Designing a minibinder against a DUF1811 domain-containing protein

The target is a DUF1811 domain-containing protein from Alicyclobacillaceae, possibly just one domain of it. Its binding site spans helices, strands and loops, mixing aromatic and methionine side chains with charged patches.

Target sequence: MLRYSEMTPAQLEREMAQLQEEGRQAFDRQDWSRYAVAMQKWYLAKSYLIRDQVRIEPGRVYDLAEEPDRLTVTRVEGVMAWGIRFSDGSETAVPLAMLVIDGS

Starting 93-residue minibinder: DALERLLRRYREMKRRYRNRYYGGDDDDDDDDDDIKAILVEIQRDKNGNPVIYVLSNDPNAKELAKDLIEQYADALDLPLKDIKIIWYLLPPQ

Modelled complex:
Amino acid sequence: MLRYSEMTPAQLEREMAQLQEEGRQAFDRQDWSRYAVAMQKWYLAKSYLIRDQVRIEPGRVYDLAEEPDRLTVTRVEGVMAWGIRFSDGSETAVPLAMLVIDGS
Amino acid sequence: DALERLLRRYREMKRRYRNRYYGGDDDDDDDDDDIKAILVEIQRDKNGNPVIYVLSNDPNAKELAKDLIEQYADALDLPLKDIKIIWYLLPPQ
């Protein structure tokens, strides 16, 4: 499998569509492990697709798309945003697509 | 306590997915004791080095998370050998 960093936008869109279908099938059969893996890969692939279109500002607080948690972003490196979780103060990195942005 | 946090995160992910794609119907499986799940988190250790934590009660976690871990290493622009992977594996429930 190609690394997502090496994929064209068309390849990323095909990967995301495959992951969405895999996630749907896993969800319908209550296979939460496969569902969670597919969802996490989808957000990472999406981050490569949108990386030149989004502006994530260090110092700002963002809601996380799939968790009842927030992240204060400290820096963006490639397609990953490093920051501090509200829930436990830990430093973590998340794909850019996990950050909830107005109009996304 | 770690198991409870893992399950709480997965219940919320499941609820948001259902609302997004299936019209928001509530389901009565919120608190299943047999849920198997995998959460992969990227953190730093006390020395500032990147660490991938895999929190899971799924006995197949290593197989199921392998590609995701490799894609995260690529996203961090680090060879996989330079990233510590910590497996926090819990008994199935």

Initially, the binder's first helix lies by target F27, Y35 and an acidic loop around E66. A binder loop passes target S33, the first strand meets target W82 and A93, and the second helix reaches target R3, K41 and M80.

Every structure and outcome here is a model's prediction, untested by experiment. Each trial makes one or more swaps in the parent sequence, the best binder so far.

Problem: D58H changes a binder loop aspartate that hydrogen-bonds to target S33. Might this variant be expected to bind more poorly?

Solution: No; predicted binding is similar, and the parent sequence stays. Histidine touches S33 without the hydrogen bond, suggesting that bond is dispensable.

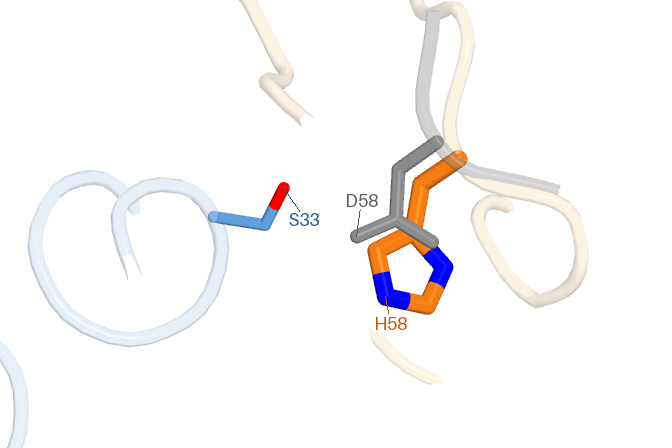
D58H beside target S33, with the old side chain gray, the new one orange and the target blue. Only one of the repeated predictions is pictured each time, with dashes for its possible hydrogen bonds; the text goes by what most predictions agree on, which may be fewer bonds.

Problem: K36H replaces a loop lysine whose backbone hydrogen-bonds to target S33. Is it worth making?

Solution: Not for binding; no change is expected, so it is dropped. Histidine retains some backbone bonding to S33, which may depend little on the side chain.

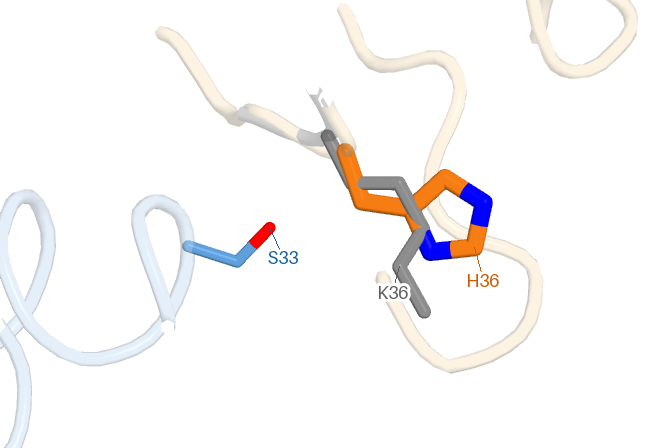
K36H beside target S33.

Problem: K36Y puts tyrosine at that same position beside target S33. Would it improve on the parent sequence?

Solution: Yes, an improvement is predicted, and K36Y is carried forward. Tyrosine only grazes target W32 and S33, but binder R5, R9 and R16 gain contact with target D88, R85 and P68, respectively. The benefit may be indirect, through the seating of the first helix.

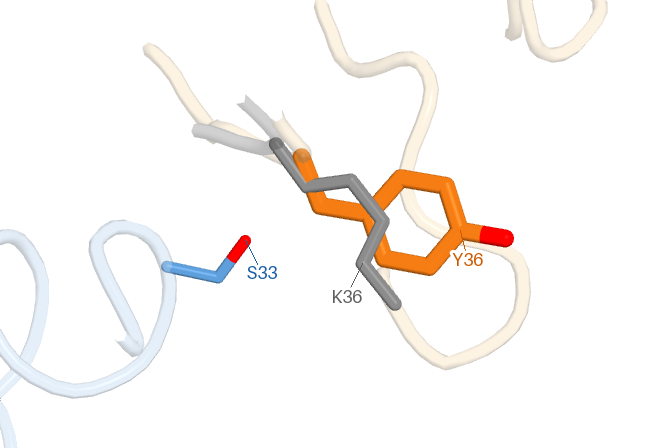
K36Y beside target S33.

Problem: D32V changes a loop residue with no lasting target contact, Y36K restores the lysine, and Q43G removes a strand side chain that brushes target W82, S90, E91 and T92. What does this do to affinity?

Solution: It raises predicted affinity, and this variant becomes the parent sequence. The swapped positions still make little or no contact, while binder R5, Y17 and Y21 gain target S90, M39 and D28, respectively. No single swap can take the credit, but tyrosine at 36 is evidently not required here.

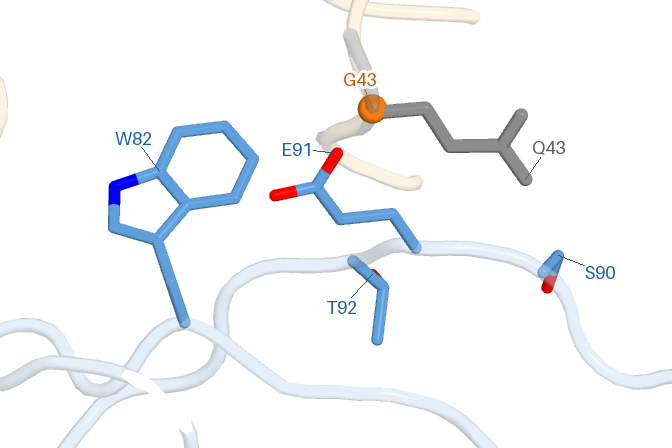
Q43G near target W82, S90, E91 and T92.

Problem: Y72F removes the hydroxyl from a second-helix tyrosine that hydrogen-bonds to target Q40 and rests against L44, M80 and P95. Is it an upgrade?

Solution: No, more of a predicted sidegrade, and it is set aside. Phenylalanine loses the bond but keeps the nonpolar contacts, so the ring probably matters more than the hydroxyl.

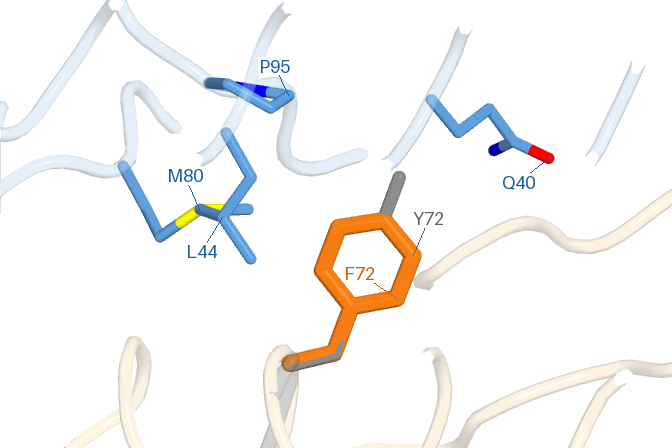
Y72F among target Q40, L44, M80 and P95.

Problem: R44V replaces a strand arginine that lies against target W82 and salt-bridges E91, close to the positive R75. Might binding be expected to suffer?

Solution: No; modelled binding is similar, and arginine stays. Valine still touches W82 and E91. Relief from charge repulsion may offset the lost salt bridge.

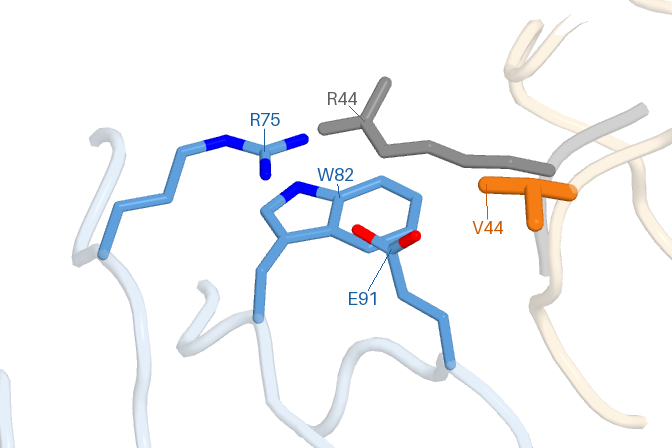
R44V near target R75, W82 and E91.

Problem: Y22N changes a first-helix residue hydrogen-bonded to target Q30. In the second helix, L64K replaces a leucine against target R34, and Y72F removes the hydroxyl bonded to target Q40. Is the combination worthwhile?

Solution: Not for binding, where no change is expected; none is kept. Asparagine loses Q30, phenylalanine keeps its nonpolar neighbors, and lysine bridges to target D31 while sitting near the positive R34. Gains and losses may cancel.

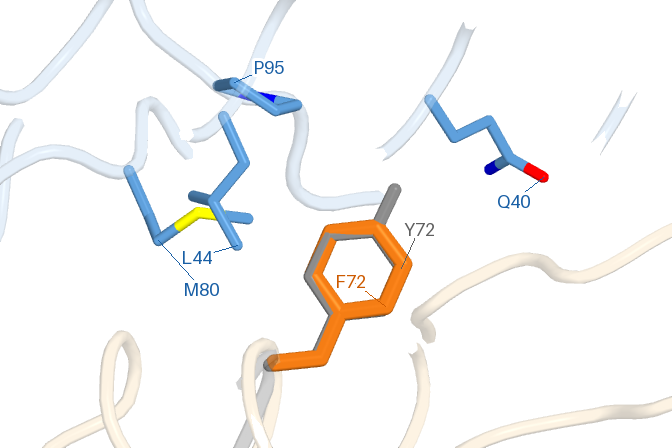
Y72F with target Q40, L44, M80 and P95.

Problem: D67E, Q71L and D74E alter the second helix. Binder D67 pairs with target K41, Q71 bonds to the backbone of target L2 and Y4, and D74 engages target R3 and S5. Would adopting them improve the binder?

Solution: No, the predicted change is lateral, and the parent sequence stands. Both glutamates preserve their salt bridges, while leucine rests against Y4 and K41. Charge seems more relevant than length at the acidic positions.

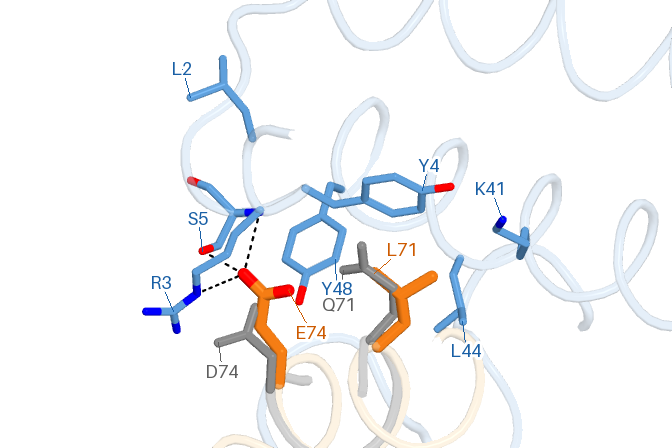
D74E and Q71L near target L2, R3, Y4, S5 and K41.

Problem: K36P changes the loop lysine skimming target W32 and S33, V40I a strand residue whose backbone bonds to target Q40, and E63D a second-helix residue without a regular target partner. What happens to affinity?

Solution: Nothing meaningful is predicted, and the swaps are dropped. Proline remains peripheral, aspartate stays unengaged, and isoleucine keeps the backbone bond, which plausibly explains the tolerance.

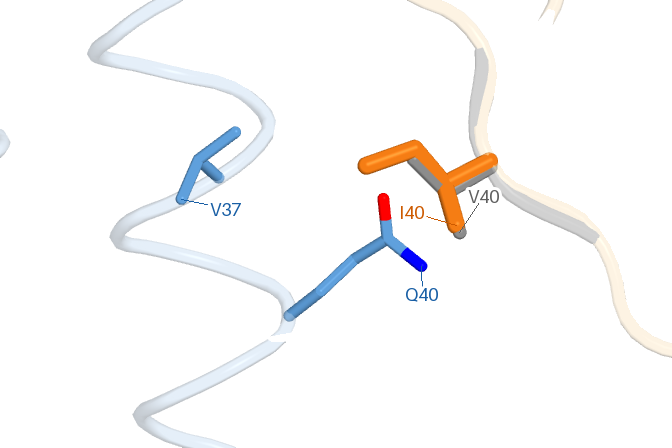
V40I beside target V37 and Q40.

Problem: L64Y, Q71L and L76F change second-helix residues that meet, in turn, target R34, L2 and Y4, and M80 and W82. Is this an upgrade?

Solution: No, it is a computed sidegrade and is not retained. Tyrosine adds target S33, leucine trades hydrogen bonds for contact with target K41, and phenylalanine keeps M80 and W82. The larger rings apparently fit without adding much.

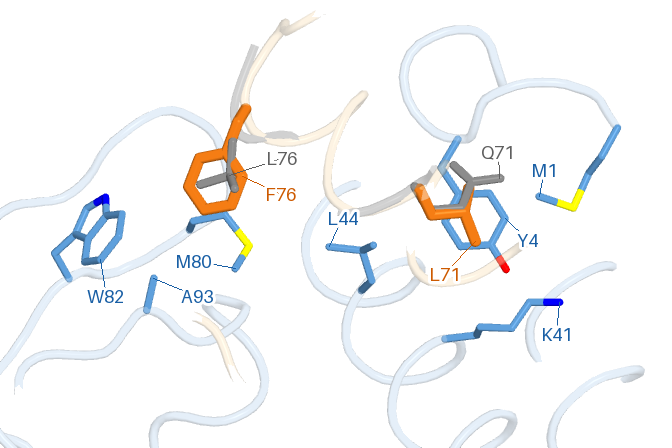
Q71L and L76F near target Y4, K41, M80 and W82.

Problem: L64Y alone replaces the leucine against target R34. Might poorer binding be expected?

Solution: No; similar binding is predicted, and leucine stays. Tyrosine touches target S33 and hydrogen-bonds to R34, but such a bond may merely replace one with water.

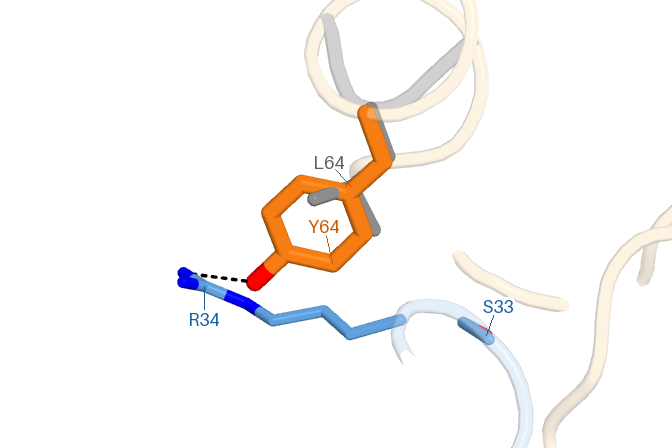
L64Y beside target S33 and R34.

Problem: R16K changes a first-helix arginine against target E66, E67 and P68. V40K adds charge at the strand position bonded to target Q40, and L76I reshapes the leucine against target M80 and W82. Are they worth making?

Solution: Probably not; binding is predicted to fall, and they are discarded. Binder K16 keeps only the bond to E66's backbone, K40 contacts Q40 without the former backbone bond, and I76 scarcely reaches M80. Looser packing is a likely cause, though no swap is isolated.

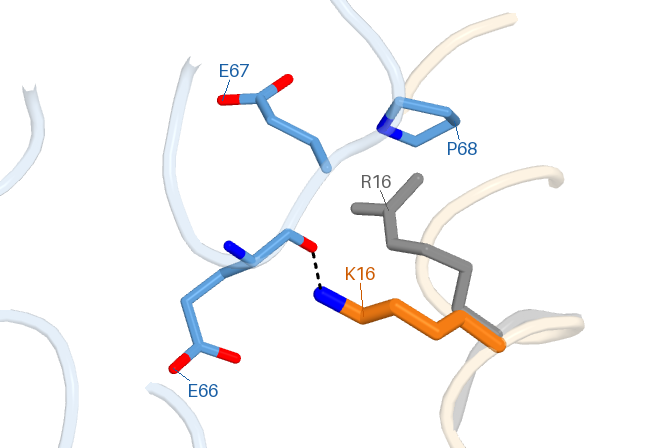
R16K near target E66, E67 and P68.

Problem: Y17I and Y21A replace first-helix rings, the former against target W32, Y35, A36 and M39, the latter against F27, D28, Q30 and W32. Q71E changes the glutamine bonded to target L2 and Y4. Would this variant improve on the parent sequence?

Solution: No, a setback is predicted, and it is dropped. Binder I17 and A21 lose touch with the target and the binder shifts, although E71 gains a salt bridge to target R3. The rings probably help seat the helix, but the swaps' effects cannot be separated.

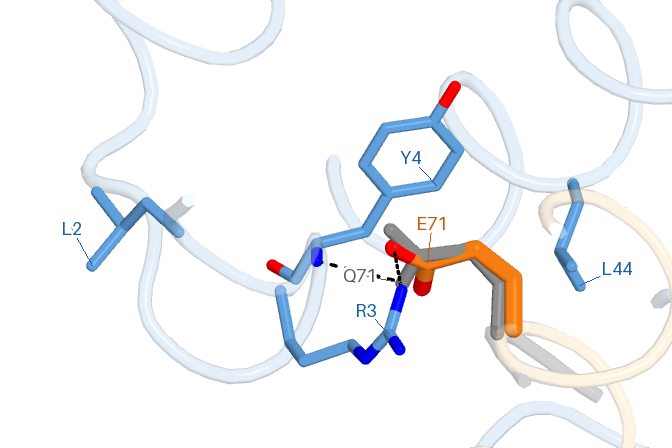
Q71E near target L2, R3, Y4 and L44.

Problem: E41W replaces a strand glutamate paired with target R85, D58H the loop aspartate bonded to target S33, and A75F a second-helix alanine against target M80. What do they do to affinity?

Solution: They lower predicted affinity and are left behind. Tryptophan loses the salt bridge and just brushes target T92, histidine touches S33, and phenylalanine meets target E77 and M80. Binder R5 and R9 also lose contacts. Since D58H alone is neutral in an earlier parent sequence, lost charge at 41 or added bulk at 41 or 75 seems the likelier cause.

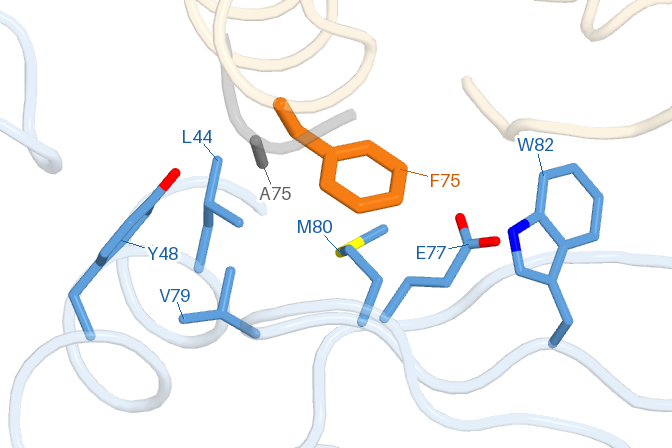
A75F near target E77, V79, M80 and W82.

Problem: Y17K replaces the ring against target W32, Y35, A36 and M39. R20K changes a first-helix arginine engaging target F27, Y35 and E66, and L68Q a second-helix leucine against target V37, Q40 and K41. Is this an upgrade?

Solution: No, it is a predicted downgrade, so the parent sequence stays. Binder K17 touches only W32, K20 disengages, and Q68 bonds to Q40 but loses V37. Lost packing and the lost E66 salt bridge may both contribute.

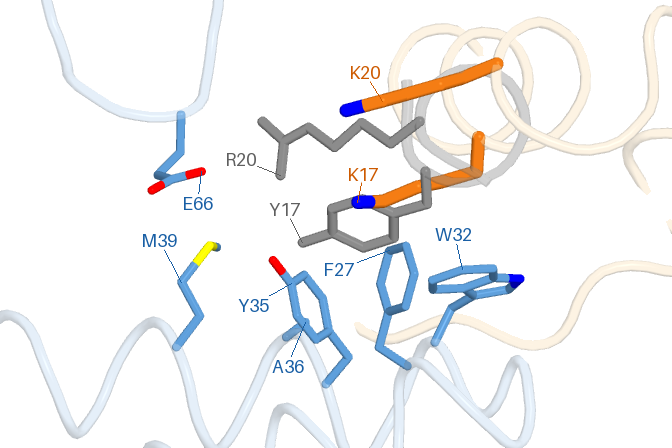
Y17K and R20K near target F27, W32, Y35, M39 and E66.

Problem: D74E alone lengthens the second-helix acid that engages target R3 and S5. Might it be expected to weaken binding?

Solution: No; modelled binding is similar, and aspartate stays. Glutamate keeps both the salt bridge and the hydrogen bond, suggesting either acid can reach.

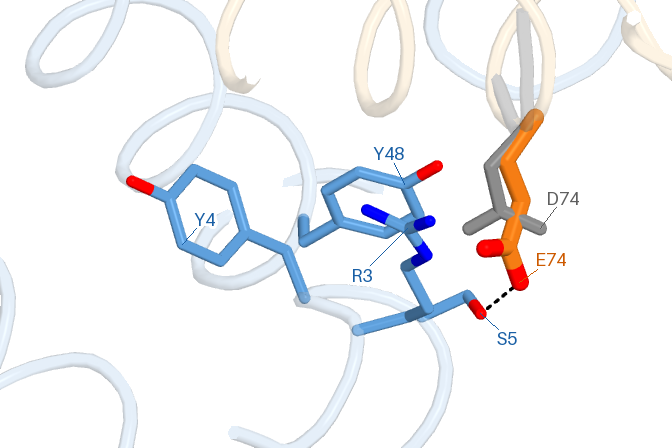
D74E near target R3, Y4, S5 and Y48.

Problem: E41D shortens the strand acid paired with target R85. Is it worth it?

Solution: Not for binding; no change is expected, and glutamate stays. Aspartate keeps the bridge and adds a hydrogen bond to target T92, perhaps offset by binder R9 losing its bridges to target E67 and D69.

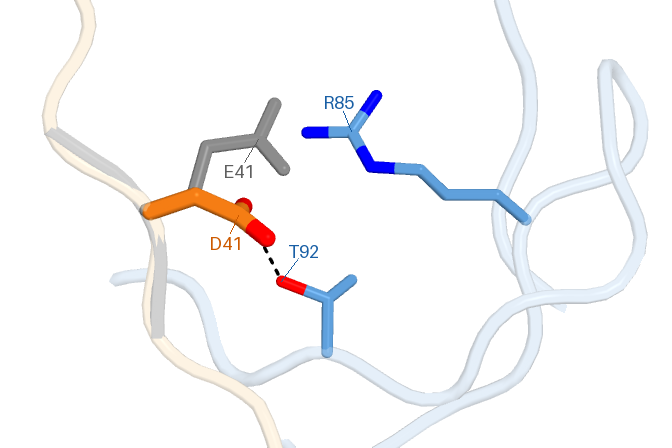
E41D beside target R85 and T92.

The best design comes from the fourth trial and is predicted to bind far better than the start, with a confidently modelled interface. Because position 36 returns to lysine, it differs only by D32V and Q43G. Their direct contacts do not explain the gain; an effect on the binder's shape or seating is possible.

Final sequence: DALERLLRRYREMKRRYRNRYYGGDDDDDDDVDDIKAILVEIGRDKNGNPVIYVLSNDPNAKELAKDLIEQYADALDLPLKDIKIIWYLLPPQ

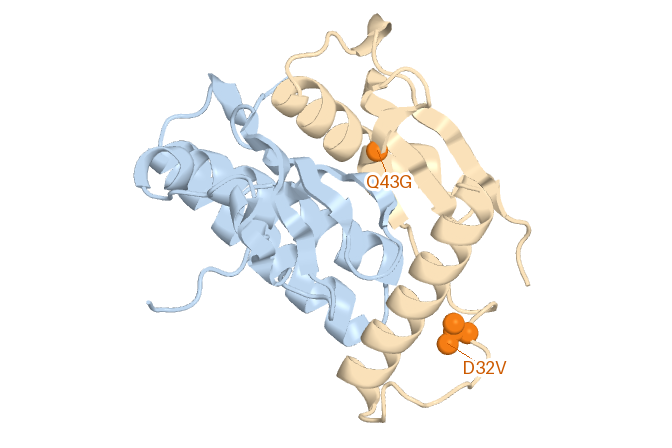
The final complex, with the target pale blue, the binder pale orange and side chains that differ from the start as orange spheres.

The predictions favor a first helix with aromatic rings at 17 and 21 against the target surface around W32, and arginines at 9, 16 and 20 facing the target's acidic loop. In the strand, they favor an acid at 41 for target R85, while binder I42 covers target W82 and A93. Valine at 32 and glycine at 43 are best kept together, since neither is tested alone.

In the second helix, the favored pattern is nonpolar side chains at 68 and 76, a ring at 72 and a small residue at 75, covering target V37, L44, M80 and W82. Either acid serves at 67 and 74, opposite target K41 and R3. Binder positions 44, 58 and 64 tolerate the alternatives tried.

The warnings all come from combined swaps, so each is tentative. The predictions disfavor removing the rings at 17 and 21, placing lysine at 16, 20 or 40, adding large aromatics at 41 and 75, and using glutamine at 68 or isoleucine at 76.